# Side-chain requirements of a nanobody against a putative bacterial acetyltransferase

The site on this putative bacterial acetyltransferase posed a mixed chemical problem. An aspartate-rich loop lay beside a short, largely nonpolar helix, so a binder had to cover hydrophobic surface while accommodating charged groups that prefer to stay in water. All structures and binding outcomes described here were computed, and none came from an assay.

Target sequence: MRRTVRILLDDPSDPEVAGFLEEHLADVERTSPPDSRHALDIAGLLRPDITFWTARAGAELLGCGALKELDHRHGEIKSMRSSQRHARTGVATRLLRHLIDTARERGYHRLSLETGSAEFFRPARALYLKHGFEHCAPFGDYAQDPNSVYMTLVL

Starting nanobody sequence: EVQLVESGGGVVQPGGSLRLSCAASGFTISDYNMFWYRQAAGIERELIASITKGLPPVYVDSVKGRFTISRDNSENTMYLQMNSLRAEDTGLYYCTAKRFSKGGDRLTLYLYWGQGTLVTVSS

Predicted structure:
């Protein structure tokens, strides 16, 4: 039978979580040019304006995602990742739905993200498009970058 | 009962220095990740420096090389040494402390903010 997946507030500095995130950062570094890397480090995820969640089945870590408040009406999705070992289990969809629901509960009018333009990031771009995100201009402190794609969802 | 109190703000000329203090009571700062934010008039708060347990301090580019974050666990106080101050450093400076604590089923988040101390850089 299917195990229950729970999405819970979590600590990015916990060694297990940090190890999961470190694998993600290494993958980004290998697939993106150095000058286009936008990976969020652990210290950055500990910021008060960032909320971080993991998706777990029991104790097993399946994925993570974070939400940064850019201003009182605008949130940014950060550090979306799902385990390659558990690919195609719907964890990324569940995390994304959780982040969208949270953004609505917080009263945000927009939810935006940055992701890569490279082939490695195509599944992520497709997931966001499927959930109503559209391509947009850089937001916040981002600038145009040929290795980055910016997307936004009106809430 | 639980408080973070900033001090050390004031008026200073461009190129000058200030040392901000963030004194904690009701909890022990050694267990917390701690941060300095600043807020200029009409702008959202921005993170400028952080000190995370077991990791080196991190700074935003606009203050790197000019500001130094530190803490003294024996005084339960965090500091921000600000050198080579510029007009754009003017603002209200806040400290904050964040900690996760495991209890029972899931994590509890403890998050405290100070009330801020004003820094004005003008000639």

Residues were numbered sequentially along each chain, without an antibody numbering scheme, and belong to the nanobody unless assigned to the target. Each mutant was made from, and compared with, the best design up to that point, called the parent sequence. Its mutations were carried forward only if they improved on that parent.

## The target's proline and acidic loop

Phe35Arg and Thr96Asn replaced a CDR1 ring lying against target Leu46, Arg47 and Pro48, and a CDR3 threonine touching the same proline. The pair made predicted binding far worse. No reliable complex emerged, possibly because both mutations put more polar groups against a nonpolar patch.

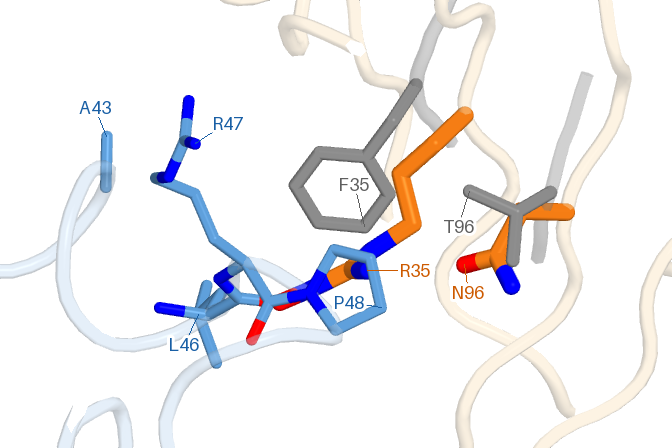
Phe35Arg and Thr96Asn, with old side chains in gray, new ones in orange, and target Leu46, Arg47 and Pro48 in blue. These views use one predicted model apiece and draw its polar contacts as dashes; the text goes by what most predictions agree on, which may be fewer bonds.

Arg106Glu and Leu107Phe altered CDR3, where the arginine had touched target Leu8 and the leucine target Asp10 and Asp11. Predicted binding was worse than that of the parent. The mutant's placement was uncertain, but a glutamate near the acidic loop may have been repelled.

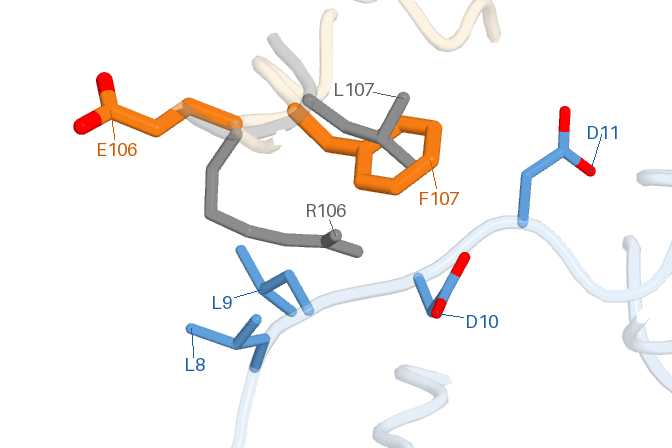
Arg106Glu and Leu107Phe beside target Leu8 to Asp11.

Phe35Tyr added a hydroxyl to the ring over target Pro48, while Lys98Phe removed a lysine hydrogen-bonded to the backbone of target Leu46, Arg47 and Ile50. Together they neither helped nor hurt computed binding. Tyr35 bonded to the backbone of target Leu46, Phe98 lay against target Arg47 and Pro48, and Lys102 gained salt bridges to target Asp10 and Asp14. These gains may have offset the lysine's bonds and some packing lost by Phe100 and Trp113.

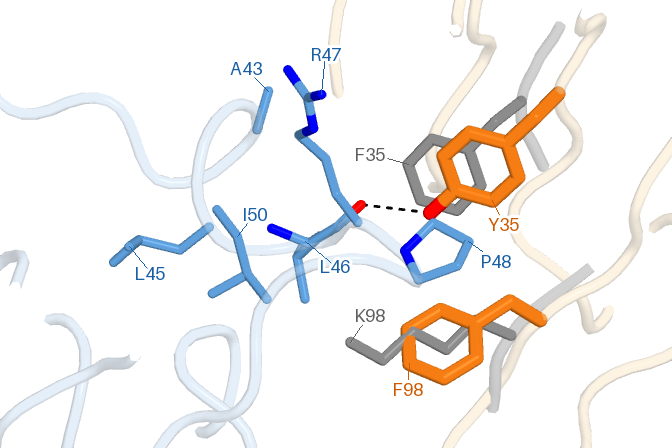
Phe35Tyr and Lys98Phe with target Leu46, Arg47, Pro48 and Ile50.

Phe100Arg and Leu109Val changed a ring spanning target Leu9 to Pro12 and a leucine that only grazed target Leu9. This mutant seemed, in the prediction, to bind far less strongly than the parent. It could not be placed dependably, but losing the broad aromatic contact was the likelier cause, despite arginine's complementary charge.

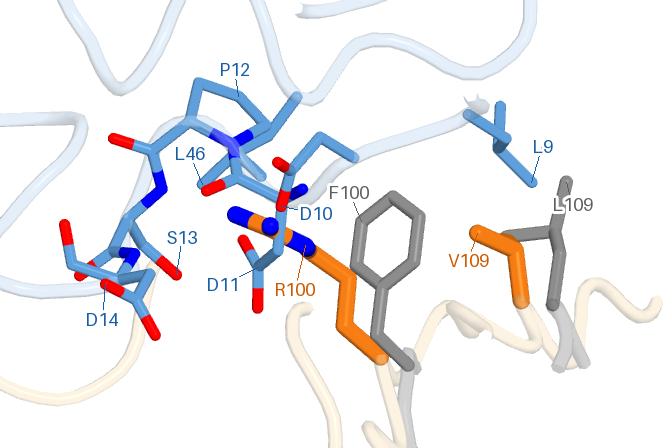
Phe100Arg and Leu109Val, laid onto the parent's pose, near target Leu9 to Asp14 and Leu46.

## The helix end and adjoining loops

Asn33Trp in CDR1 and Val58Met in CDR2 enlarged residues that scarcely reached target Leu46 and Ala43, respectively. The predicted result was, in short, far worse. No trustworthy structure was obtained, so crowding by the larger side chains remained a conjecture.

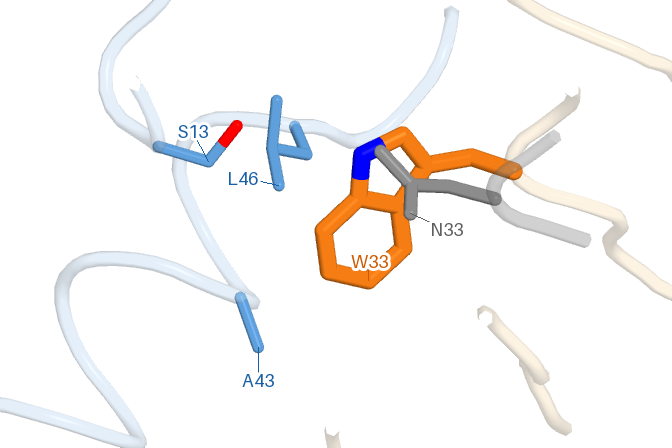
Asn33Trp near target Ser13, Ala43 and Leu46.

Phe35Tyr was next paired with Leu111Lys, altering two side chains that rested on target Pro48. These mutations made the modelled binding far weaker. The geometry was unresolved, but since Tyr35 had been tolerated in another pairing, suspicion fell on the charge introduced beside the proline.

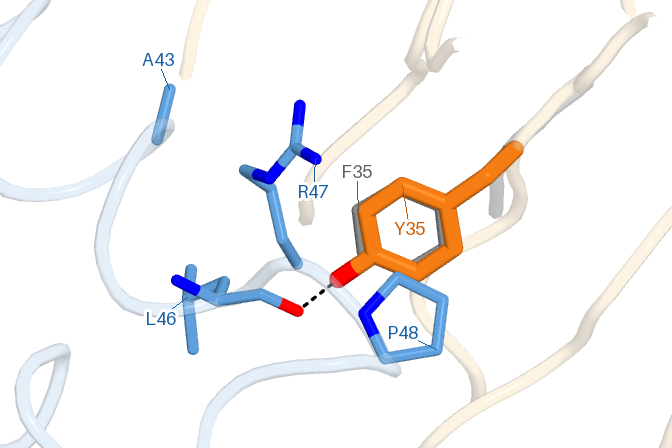
Phe35Tyr with target Ala43, Leu46, Arg47 and Pro48.

Phe35Leu removed the ring covering target Leu46 to Pro48, and Leu107Phe replaced the leucine against target Asp10 and Asp11. Computed binding fell far below that of the parent, with no credible arrangement of the complex. Leucine may have covered the patch poorly, although Phe107, present in an earlier weaker mutant, was also suspect.

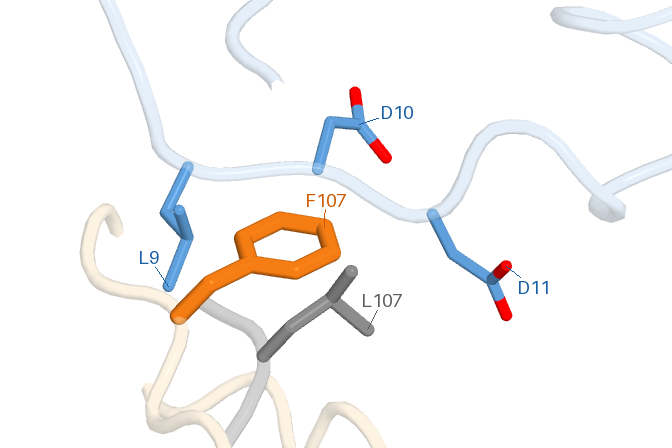
Leu107Phe beside target Leu9, Asp10 and Asp11.

Thr52Ile and Lys98Val changed two neighbors of target Leu46, including the lysine bonded to its backbone. On evaluation, they hurt predicted binding. New contacts could not be assigned, but valine's side chain cannot donate hydrogen bonds, and here there was no Tyr35 that might compensate.

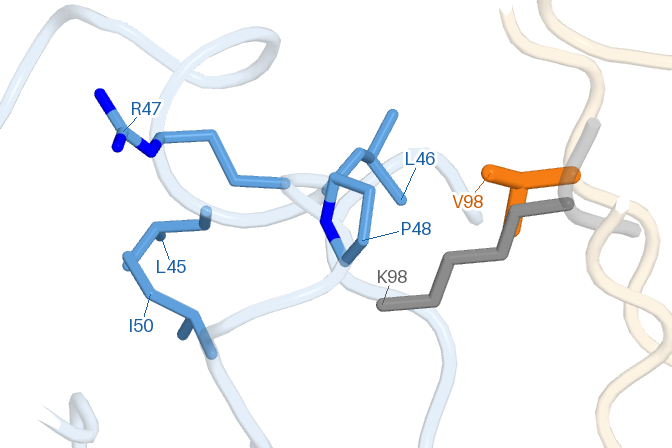
Lys98Val with target Leu46, Arg47, Pro48 and Ile50.

## CDR3 along the strand and acidic loop

Arg106Tyr and Leu107Asn replaced the residues touching target Leu8, Asp10 and Asp11. The mutant appeared in the model to bind about as strongly as the parent. Asn107 hydrogen-bonded to the backbone of target Leu9, and Lys102 and Asp105 gained polar contacts. However, Tyr106 only brushed target Leu8 and Phe100 left target Leu9, so gains and losses may have cancelled.

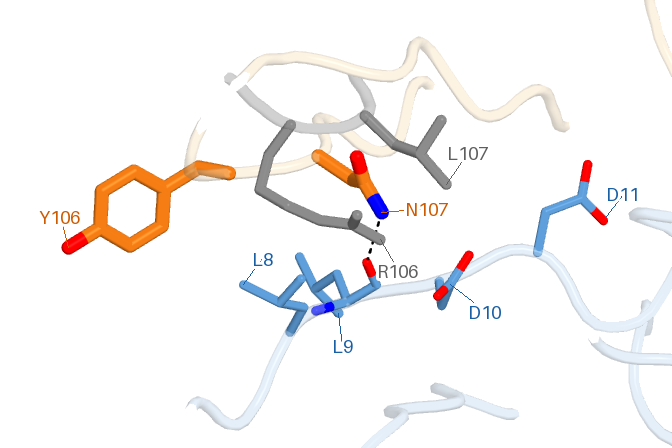
Arg106Tyr and Leu107Asn along target Leu8 to Asp11.

Asn33Phe and Leu107Thr changed the asparagine at the fringe of target Leu46 and the leucine on target Asp10 and Asp11. In a word, the prediction was better, and this mutant became the parent sequence. Phe33 met target Ser13 and Leu46, while Thr52 lost that leucine. Thr107 hydrogen-bonded to the backbone of target Leu9, and Lys102 formed salt bridges with target Asp10 and Asp14. A small hydroxyl-bearing residue plausibly suited this polar edge, though neither mutation was tested alone.

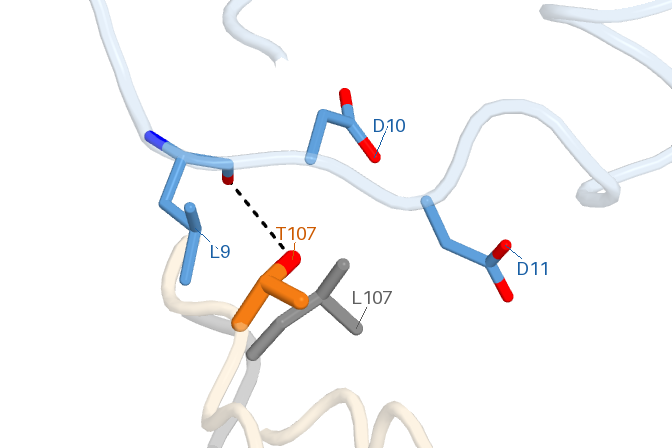
Leu107Thr beside target Leu9, Asp10 and Asp11.

Phe35Glu and Asp105Phe removed the ring on target Leu46 to Pro48 and a salt bridge to target Arg6. They left the nanobody with far poorer predicted binding and no well-defined placement. Burying a carboxylate in place of Phe35 was probably costly, although Phe105 could have contributed.

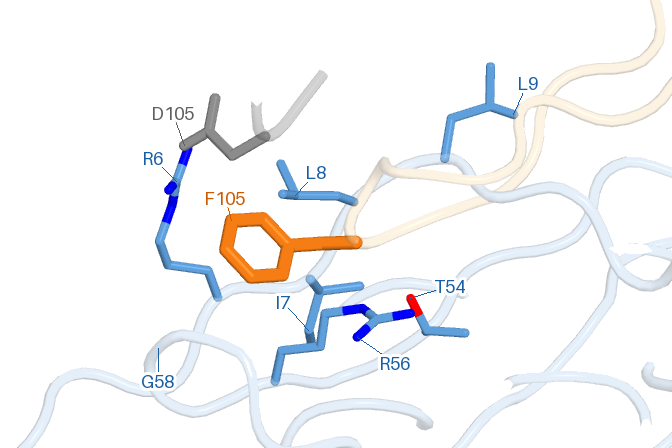
Asp105Phe, laid onto the parent's pose, near target Arg6, Leu8 and Arg56.

Lys98Val and Lys102Arg replaced the lysine bonded to the target backbone and the one paired with target Asp10 and Asp14. Binding was expected to be worse than the parent's. Arg102 kept both salt bridges, whereas Val98 merely touched target Pro48, and Thr107 lost packing on target Leu9. The missing Lys98 hydrogen bonds again offered the simplest explanation.

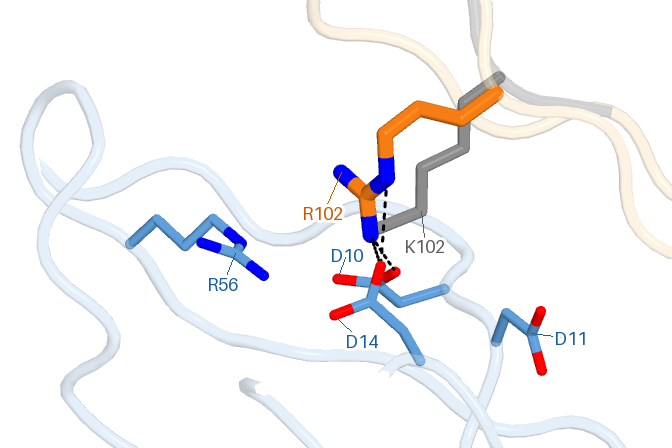
Lys102Arg among target Asp10, Asp11, Asp14 and Arg56.

Phe33Asn withdrew the ring from target Ser13 and Leu46, and Asp105Gly removed the salt bridge to target Arg6. The combination helped computed binding and became the parent sequence, with Thr107 retained. Asn33 and Gly105 made only glancing contact with target Leu46 and Leu8, respectively, and Thr107 lost packing on target Leu9. The contacts did not explain the improvement.

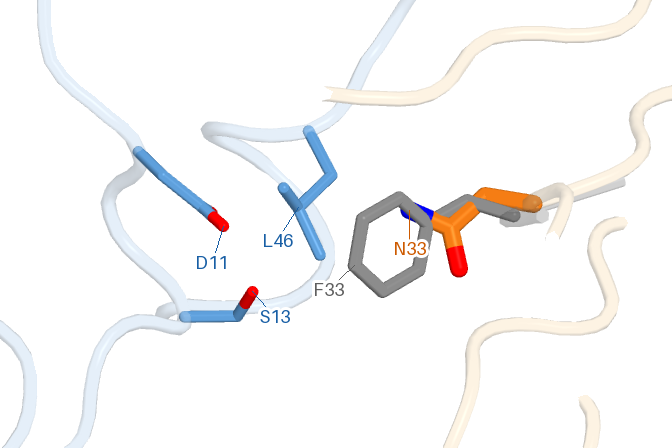
Phe33Asn near target Asp11, Ser13 and Leu46.

## The helix face and neighboring proline

Thr52Tyr and Pro57Thr altered CDR2, where the threonine touched target Leu46 in this parent and the proline had no lasting contact. The mutant seemed by computation to bind more strongly, and both mutations were carried forward. Tyr52 covered target Ala43 and Leu46 and hydrogen-bonded to the alanine's backbone, while Leu55 gained contacts with target Ala39 and Ile42. Tyrosine's reach probably helped, although Thr57, still without a steady contact, may have let the loop adjust.

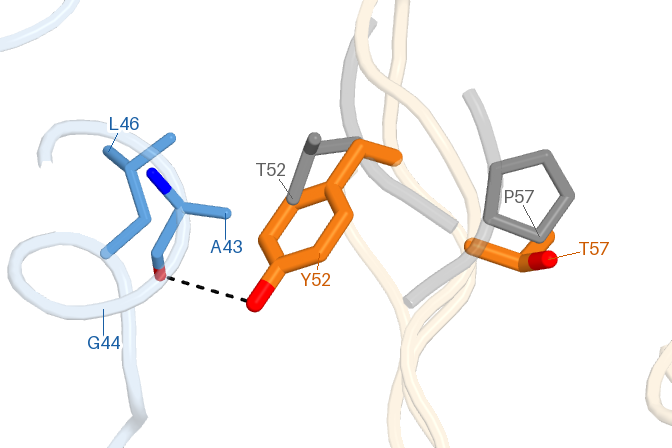
Thr52Tyr and Pro57Thr with target Ala43, Gly44 and Leu46.

Tyr52Leu and Gly105Ala replaced that tyrosine on target Ala43 and Leu46 and the glycine skimming target Leu8. The predicted verdict, in a word, was worse. Leu52 still touched target Ala43 but lacked the hydrogen bond and the contact with target Leu46, and Leu55 lost target Ala43. Ala105 remained peripheral, suggesting that the cost arose at the helix.

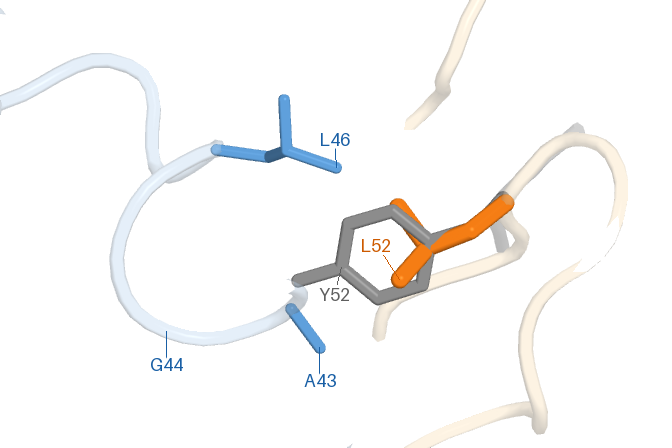
Tyr52Leu against target Ala43, Gly44 and Leu46.

Phe35Tyr and Thr96Tyr enlarged two residues in contact with target Pro48. They made predicted binding far worse. Both tyrosines touched the proline and Tyr35 bonded to the backbone of target Leu46, but Lys98 lost its packing on that leucine and its bond to target Ile50. Despite new contacts from Pro56, Thr107 and Leu109, the added bulk may have disturbed the center of the interface.

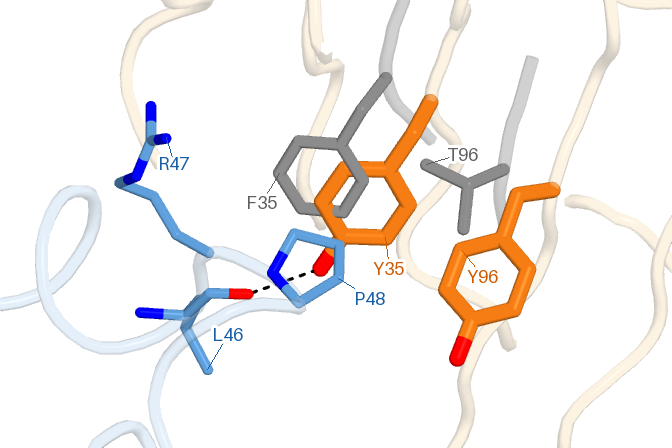
Phe35Tyr and Thr96Tyr around target Leu46, Arg47 and Pro48.

Tyr52Leu and Thr96Leu changed the tyrosine bonded to target Ala43 and the threonine beside target Pro48. Modelled binding was weaker than the parent's. Leu52 lay on target Ile42 and Ala43, and Leu96 on the proline, which Phe35 and Tyr37 no longer reached. New contacts from Asn33, Leu47 and Val58 suggested that the nanobody had shifted at the expense of its aromatic packing.

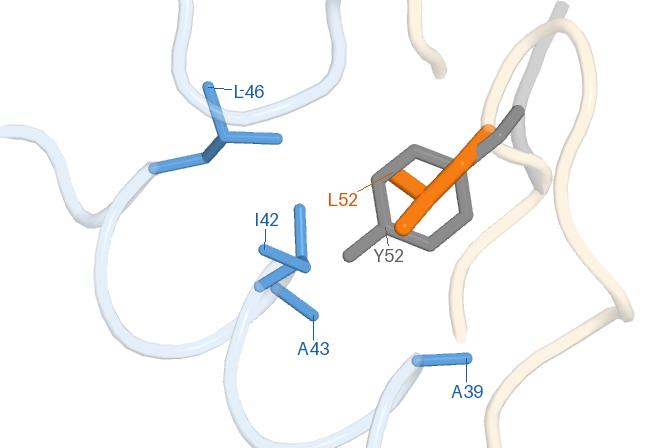
Tyr52Leu, with the parent laid onto the new pose, near target Ala39, Ile42, Ala43 and Leu46.

## The interface as a whole

The best design carried Thr52Tyr, Pro57Thr, Asp105Gly and Leu107Thr. It was predicted to bind far better than the starting nanobody, and its interface was modelled with confidence.

Final sequence: EVQLVESGGGVVQPGGSLRLSCAASGFTISDYNMFWYRQAAGIERELIASIYKGLPTVYVDSVKGRFTISRDNSENTMYLQMNSLRAEDTGLYYCTAKRFSKGGGRTTLYLYWGQGTLVTVSS

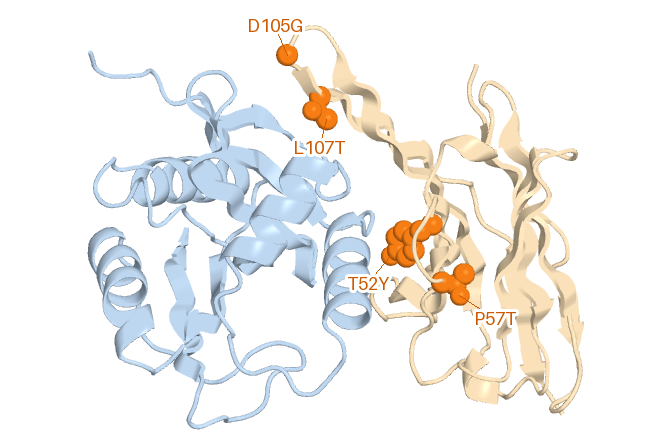
The final complex, with the target in pale blue, the nanobody in pale orange and side chains differing from the start as orange spheres.

The predictions favored a largely nonpolar enclosure for target Pro48, built from Phe35, Tyr37, Leu111, Trp113 and a small Thr96. Around it they favored hydrogen-bond donors able to reach the target backbone, namely Lys98 at the helix end and Tyr52 on its face, with Leu55 packing alongside. At the acidic loop, the preferred combination was aromatic Phe100, cationic Lys102 and small, polar Thr107, while position 105 could give up its salt bridge and carry glycine.

The predictions disfavored charged or nonaromatic residues at position 35, larger residues at 96, valine at 98, leucine in place of Tyr52, phenylalanine at 107 and positive charge at 100 or 111. Because every mutant carried two mutations, each of these single-position preferences remained an inference.